# Editing an antibody against the iron-only hydrogenase system regulator

Target, the iron-only hydrogenase system regulator from Eubacteriales: MRYIMGIQIGDQEQDEKRVKELLSRHGHIIKTRLGLHDNTSTKTTKGLILIEFIKGFDSEIAFMEAELSELPTVEVRQMTFTQ

Starting antibody Fv (heavy chain HC and light chain LC, each numbered sequentially): VH: EVQLQESGPSLVKPSQTLSLTCSVTGDSVRSRIWSWIRKFPGNKLEYMGYINKDGDAYYHPSLKSRISITRDTSKNQHYLQLSSVTTEDTATYYCANQGLSYWGEGTLVTVSA VL: DIVLTQSPATLSVTPGDSVSLSCRASQSVDDALHWYQQKSHESPRLLIKYTDELHSGIPSRFSGSGSGTDFTLSINSVETEDFGMYFCQQNSGPPITFGGGTKLEIK

Structure prediction before any mutation:
């Protein structure tokens, strides 16, 4: 099973700092990280980060998601590829 | 603001299935990952498993053959079932979010003949 | 499974004392070590995340330190409301595990 997490960060310096900190603290379970820039220049978002995780860390991934979900301008979505 | 409340029988006979409900208020059950934890007599905590946002459940290996975690998004509840219980399953059962920052009040389940 | 060993099992102190509680992991958990308090007749309460990050609403007399396999929860000037059980928990490796707990009790 392939697990992709999308992290959309709003225009809040505190939230961006916290997201970067969490990515650092969980760096050992991250297989691939891709930053996407929004060319529409909206002030409601700073960007989107896509993460593919290393297999076998579902519990730690869930803890990371729980921490991200506490951030008021951060939206977290996931995609799971099963077949 | 998220609140969790466990409910179910406090007494279960050996070989029966223990069934507990966690009612969630202040958030949608679909929007988070939910966990079950139990505390044995003697203050030993065991993480039992979780259900993710897609409805897929993951279990502690020692329980895998007899545990089921499910949810009902229309009732905003998630559930624990533990089959073939013995007196060793006597514990206080808690539901929590995956970050373990929101915990239910806990419910004591005694397994006794 | 990653075993977390807490010591001492029981710690008897007078309010106002400062204390340290130990948690040792059987293998490195990086900084993915968290601390919980459970008072009598209450649910567990998250105190410290990621070794040293104080959870929102937790008094500053609580602090955490350590890395890898050796971790410490410190309580500066214990208050009467602090007596109870303290557990460490790791989520670095599956399955998630808890320590056996330290009971903080009045002397």
């Amino acid at each position: 099973m392939r697990y992709i997490m999308g992290i959309q960060i709003g225009d809040q310096e505190q939230d961006e700092k916290r997201v970067k900190e969490l990515l650092s603290r969980h760096g050992h379970i991250i297989k691939t990280r891709l930053g996407l820039h929004d060319n529409t220049s909206t002030k409601t978002t700073k960007g989107l980060i896509l993460i593919e995780f290393i297999k076998g860390f579902d519990s730690e991934i869930a803890f990371m998601e729980a921490e991200l979900s506490e951030l008021p301008t951060v939206e977290v979505r996931q995609m799971t590829f099963t077949q | 603001e998220v609140q969790l409340q466990e409910s179910g029988p406090s007494l279960v006979k050996p070989s029966q299935t223990l069934s507990l409900t966690c009612s969630v208020t202040g958030d949608s059950v679909r929007s988070r990952i939910w966990s079950w934890i139990r505390k044995f007599p003697g203050n030993k905590l065991e993480y039992m498993g979780y259900i993710n946002k897609d409805g897929d459940a993951y279990y502690h290996p020692s329980l895998k053959s007899r545990i089921s975690i499910t949810r009902d998004t229309s009732k905003n509840q998630h559930y624990l079932q533990l089959s073939s219980v013995t007196t060793e399953d006597t514990a206080t059962y808690y539901c929590a979010n995956q970050g373990l920052s929101y915990w239910g009040e806990g419910t004591l389940v005694t397994v006794s003949a | 499974d990653i075993v977390l060993t807490q010591s001492p099992a029981t710690l008897s102190v007078t309010p106002g004392d400062s204390v340290s509680l130990s948690c040792r992991a059987s293998q490195s958990v990086d900084d993915a070590l968290h601390w919980y308090q459970q008072k009598s007749h209450e649910s567990p309460r998250l105190l410290i995340k990621y070794t040293d990050e104080l959870h929102s609403g937790i008094p500053s007399r609580f602090s955490g330190s350590g890395s890898g396999t050796d971790f410490t929860l410190s309580i500066n000037s214990v208050e009467t409301e602090d007596f109870g059980m303290y557990f460490c928990q790791q989520n670095s490796g599956p399955p998630i595990t808890f320590g056996g707990g330290t009971k903080l009790e009045i002397k």

Every structure and outcome here comes from computer prediction, not from experiment.

## The light-chain loops and the heavy-chain rim

Q: LC Pro94, in CDR-L3, only grazes the target's Gly56. With LC Pro94→Asp, is predicted binding tightened or loosened?

A: Tightened, by the look of it, so this candidate becomes the parent, the design on which further edits are made. The aspartate hydrogen-bonds to the target's Ser59 and to the backbone of Asp58 and Ser59. These residues begin a helix, where a carboxylate can satisfy exposed backbone NH groups, which probably outweighs repulsion from Asp58. Packing on the target's Phe63 also shifts toward LC His34 and LC Tyr50.

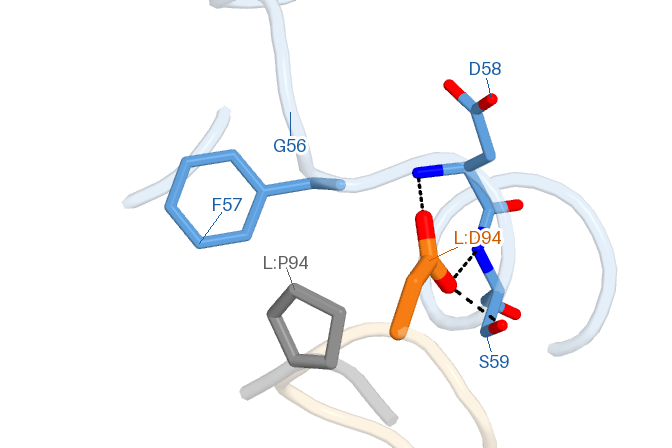
LC Pro94→Asp beside the target's Gly56, Asp58 and Ser59, with the old side chain gray, the new one orange and target residues blue. The close-ups each come from a single predicted structure, whose polar contacts are dashed; the text follows the consensus of the predictions, so the two can differ.

Q: LC Tyr50, in CDR-L2, lies against the target's Leu22, Arg25, His26, Phe63 and Glu67, with hydrogen bonds to Arg25 and His26. If the LC Tyr50→Gln variant were made, would it be expected to lose grip?

A: Yes, its modelled grip loosens. Glutamine keeps Arg25 and Phe63 but gives up Leu22, His26 and Glu67. A slim, flexible side chain apparently cannot cover the same surface as the ring.

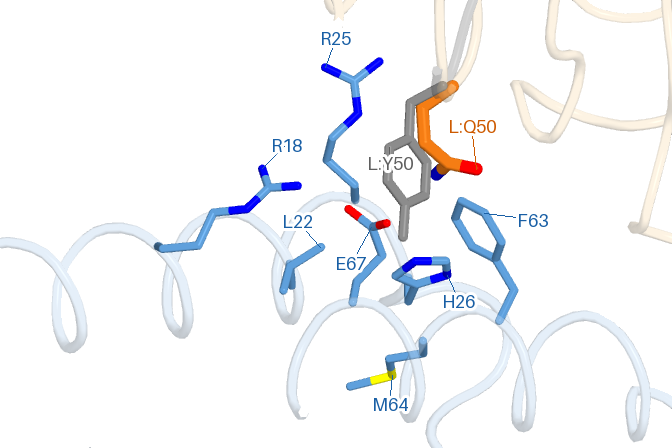
LC Tyr50→Gln among the target's Leu22, Arg25, His26, Phe63 and Glu67.

Q: HC Arg32, in CDR-H1, forms a salt bridge with the target's Glu70. Were the binder to carry HC Arg32→Gly, how would it fare in the prediction?

A: Likely on par with the parent, which stays. Glycine merely brushes the target's Ala66, but HC Gln98 picks up a hydrogen bond to Glu70. That may compensate, or the salt bridge may contribute little.

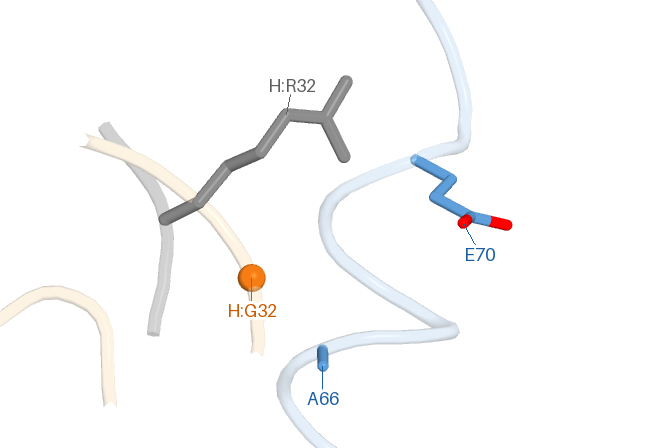
HC Arg32→Gly near the target's Ala66 and Glu70.

Q: LC Tyr50 reaches from the target's Arg25 and His26 across to Phe63 and Glu67. Should LC Tyr50→Val be considered a predicted gain of binding?

A: No, it is predicted to lose heavily. The binder has no reliable pose, so no new contacts can be described. Valine is short and has no polar tip, and presumably replaces neither the ring's packing nor its hydrogen bonding.

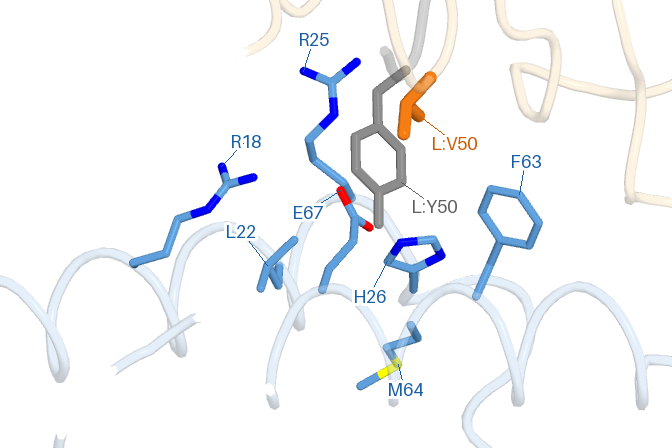
LC Tyr50→Val with the target's Leu22, Arg25, His26, Phe63 and Glu67.

## CDR-H3 and CDR-L3 along the target's Phe63 helix

Q: HC Gly99, in CDR-H3, makes only faint contact with the target's Phe63 and Ala66. Is it correct to say that HC Gly99→Trp outperforms the parent in modelled binding?

A: Incorrect; it underperforms by a wide margin. Tryptophan rests on Phe63 and hydrogen-bonds to its backbone, but LC His34 loses its packing on the target's Phe63, LC Lys49 on Glu67 and LC Asp30 on His28. The bulky ring seems to push the light chain out of place.

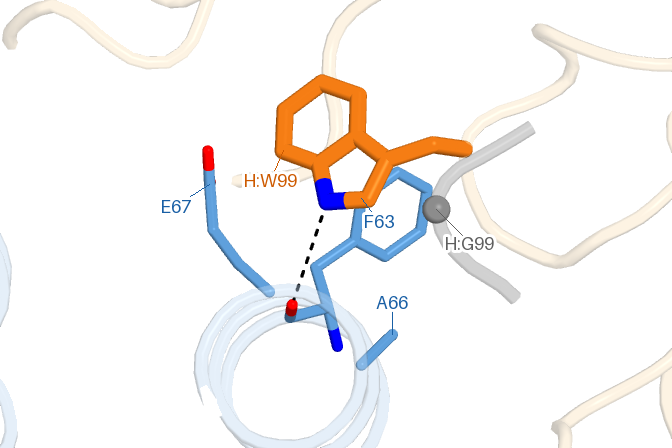
HC Gly99→Trp next to the target's Phe63, Ala66 and Glu67.

Q: LC Asp94 hydrogen-bonds to the target's Asp58 and Ser59. True or false: with LC Asp94→Phe, the binder is no longer predicted to bind as well as the parent.

A: True, it is predicted to bind far less well. The binder adopts a different pose, with the new ring against the target's Phe63. Phenylalanine cannot make the aspartate's hydrogen bonds and is probably too large for the original spot.

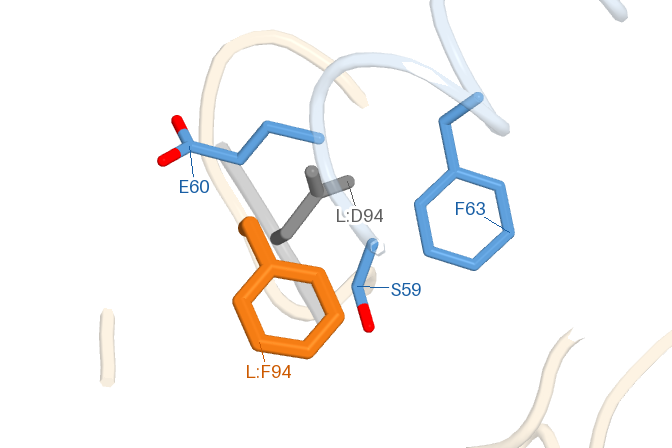
LC Asp94→Phe with the target's Ser59, Glu60 and Phe63, the old binder laid onto the new pose.

Q: LC Ser92, in CDR-L3, just skims the target's Phe57 and Glu60. With LC Ser92→Tyr, does computed binding tighten or loosen?

A: It appears to loosen. Tyrosine settles on the target's His28, which LC Asp30 stops touching. LC Asn91 loses its backbone hydrogen bond with the target's Glu60, and LC Tyr50 slips off Phe63. The ring may disturb more than it adds.

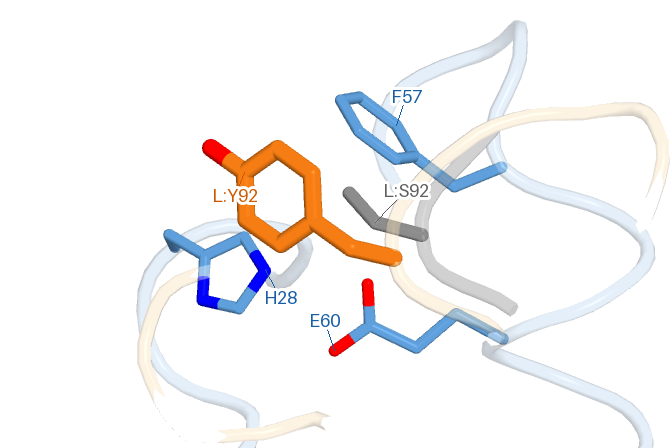
LC Ser92→Tyr near the target's His28, Phe57 and Glu60.

## CDR-H1 and CDR-H2

Q: HC Ile33, in CDR-H1, sits on the target's Ala62 and Glu65. HC Lys53, in CDR-H2, forms a salt bridge with Glu65 and a hydrogen bond with Ser69. Would a variant with both HC Ile33→Leu and HC Lys53→Asn be expected to lose grip?

A: Yes, its predicted grip loosens greatly. Leucine keeps only Ala62, and asparagine finds no lasting contact. The pose shifts, and HC Arg32 swings from the target's Glu70 to Glu65, near the like-charged Arg77. Altered shape and lost charge could both matter, and this candidate cannot separate them.

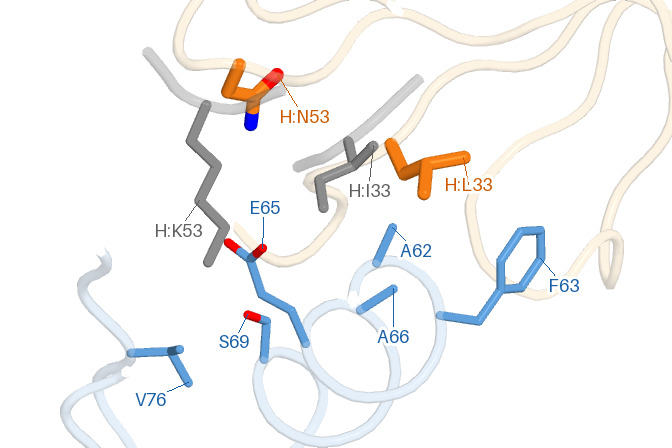
HC Ile33→Leu and HC Lys53→Asn facing the target's Ala62, Glu65 and Ser69.

Q: HC Ile33 leans on the target's Ala62 and Glu65. How would a binder carrying HC Ile33→Val fare against the target?

A: Likely worse than the parent, according to the prediction. Valine, one carbon smaller, loses Ala62 and hardly reaches Glu65. The extra length of isoleucine seems necessary to meet the helix.

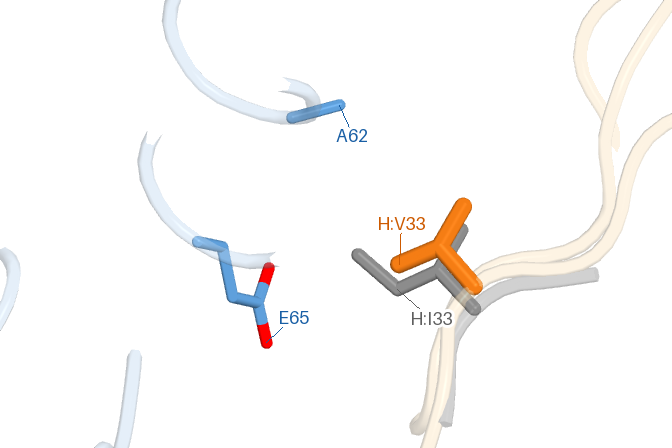
HC Ile33→Val opposite the target's Ala62 and Glu65.

Q: HC Tyr58, in CDR-H2, has no consistent target contact in the parent. Should HC Tyr58→Val count as a gain-of-binding variant?

A: No, predicted binding is about neutral, and the tyrosine stays. Valine makes no steady contact either, which probably explains the indifference.

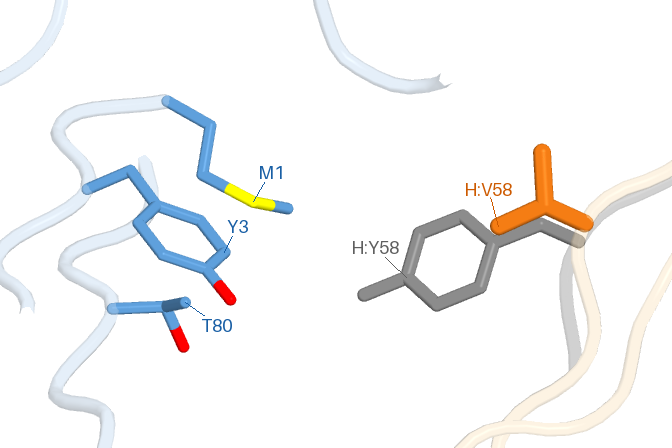
HC Tyr58→Val with the target's Met1, Tyr3 and Thr80.

Q: HC Ile33 covers the target's Ala62 and Glu65. Is it correct that HC Ile33→Pro is predicted to outperform the parent?

A: Incorrect; it is predicted to underperform. Proline has no stable hold on the target, and HC Lys53 loses its bonds to the target's Glu65 and Ser69. Like valine, proline probably falls short of the helix, and it may also reshape the binder's backbone.

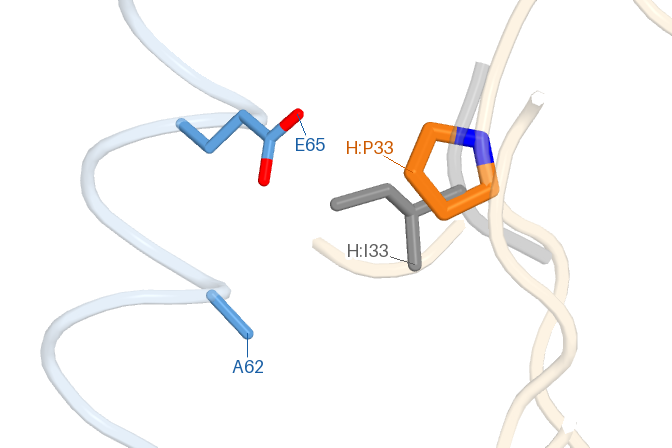
HC Ile33→Pro opposite the target's Ala62 and Glu65.

## The polar contacts of CDR-L3 and CDR-L2

Q: LC Asp94 bonds to the start of the target's helix at Asp58 and Ser59. True or false: with LC Asp94→Ile, modelled binding falls below the parent's.

A: True, it binds less well in the model. Isoleucine packs against Asp58 and removes the charge clash, but forfeits the side-chain hydrogen bonds. A new bond from the LC Gly93 backbone to Ser59 does not make up the difference. Together with proline and phenylalanine, this suggests that the site prefers a hydrogen-bond acceptor to a hydrophobic group.

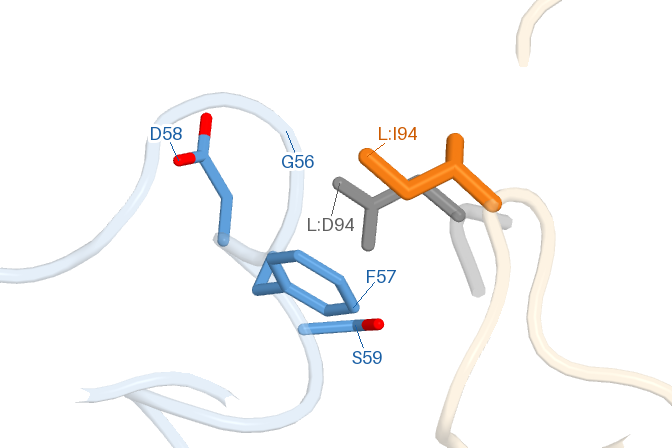
LC Asp94→Ile beside the target's Gly56, Phe57, Asp58 and Ser59.

Q: LC Tyr50 touches the target's Leu22, Arg25, His26, Phe63 and Glu67. With LC Tyr50→Asn, is predicted binding tightened or loosened?

A: Loosened, it seems. Asparagine holds Arg25 and hydrogen-bonds to Glu67, but leaves Leu22, His26 and Phe63, while LC Lys49 loses its salt bridge to Glu67. Glutamine, valine and asparagine all fall short, pointing to a need for tyrosine's broad ring and polar tip.

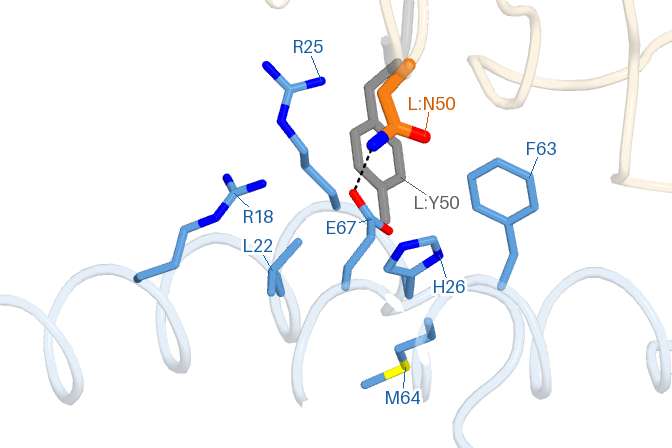
LC Tyr50→Asn among the target's Leu22, Arg25, His26, Phe63 and Glu67.

## CDR-H3 and the acidic end of the helix

Q: HC Gly99 lies just within reach of the target's Phe63 and Ala66. If the HC Gly99→Asn variant were made, would it be expected to lose grip?

A: No, its predicted grip tightens, and it becomes the parent. Asparagine packs against the target's Phe63, Ala66 and Glu67 and hydrogen-bonds to Glu67 and Glu70. HC Ser101 also bonds to Glu70, while HC Arg32 lets go of it. A modest polar side chain apparently fills the gap without the crowding that tryptophan seems to cause.

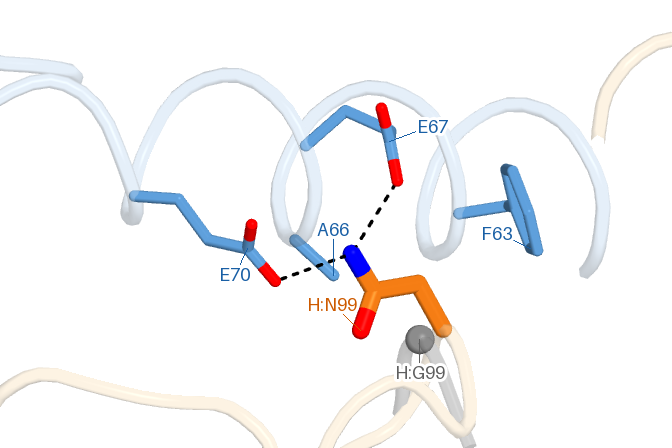
HC Gly99→Asn next to the target's Phe63, Ala66, Glu67 and Glu70.

Q: HC Tyr102, in CDR-H3, only brushes the target's Glu70. Were the binder to carry HC Tyr102→His, how would its computed binding compare?

A: Likely on par with the parent, so the edit is not kept. Histidine makes no lasting contact, and the position seems too peripheral for this swap to matter.

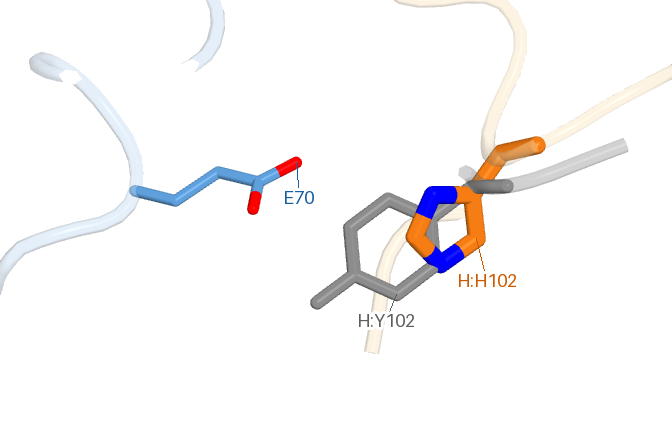
HC Tyr102→His near the target's Glu70.

## CDR-L1 and CDR-L3

Q: LC Asp30, in CDR-L1, rests on the target's His28, and LC Ser92 lightly touches Phe57 and Glu60. Should LC Asp30→Phe with LC Ser92→His be considered a gain-of-binding variant?

A: Yes, it is predicted to gain binding, and both edits are kept. Phenylalanine packs on His28, while histidine packs on Phe57 and hydrogen-bonds to Glu60, contacts that tyrosine at this position does not make. The target's Glu70 regains HC Arg32 and loses its bonds to HC Asn99 and HC Ser101. Both new rings plausibly suit their aromatic neighbours, but neither edit is tested alone.

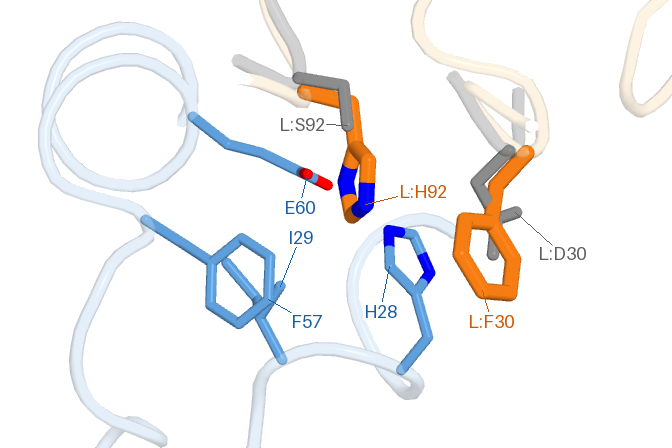
LC Asp30→Phe and LC Ser92→His with the target's His28, Ile29, Phe57 and Glu60.

## What the target wants

The best design carries LC Pro94→Asp, HC Gly99→Asn, LC Asp30→Phe and LC Ser92→His. It is predicted to bind far better than the starting antibody, with a confidently modelled interface.

Its sequence: VH: EVQLQESGPSLVKPSQTLSLTCSVTGDSVRSRIWSWIRKFPGNKLEYMGYINKDGDAYYHPSLKSRISITRDTSKNQHYLQLSSVTTEDTATYYCANQNLSYWGEGTLVTVSA VL: DIVLTQSPATLSVTPGDSVSLSCRASQSVFDALHWYQQKSHESPRLLIKYTDELHSGIPSRFSGSGSGTDFTLSINSVETEDFGMYFCQQNHGDPITFGGGTKLEIK

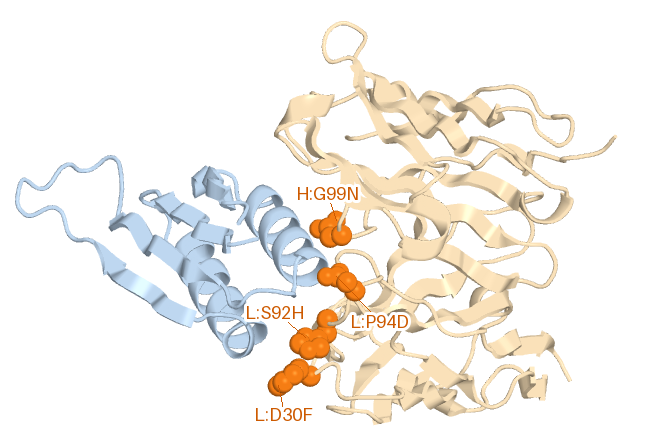
The whole final complex, with the target pale blue, the binder pale orange and the side chains that differ from the start as orange spheres.

The predictions favor a binder that surrounds the target's Phe63 and meets the nearby polar groups with well-sized partners. They favor tyrosine at LC 50, spanning the target's two helices, and aspartate at LC 94, accepting hydrogen bonds at Asp58 and Ser59. At HC 99 they favor a compact polar asparagine facing the target's Glu67, and at HC 33 an isoleucine long enough to reach Ala62 and Glu65. Phenylalanine at LC 30 and histidine at LC 92 are favored as a pair.

Salt bridges border this core: HC Lys53 to the target's Glu65, LC Lys49 to Glu67, and LC Asp31, Asp52 and Glu53 to Arg25. None of these is tested in isolation. HC 32, 58 and 102 tolerate the one edit tried at each.

The predictions disfavor smaller residues at LC 50 or HC 33, hydrophobic ones at LC 94, and tryptophan at HC 99 or tyrosine at LC 92, where a new contact comes at the expense of existing ones.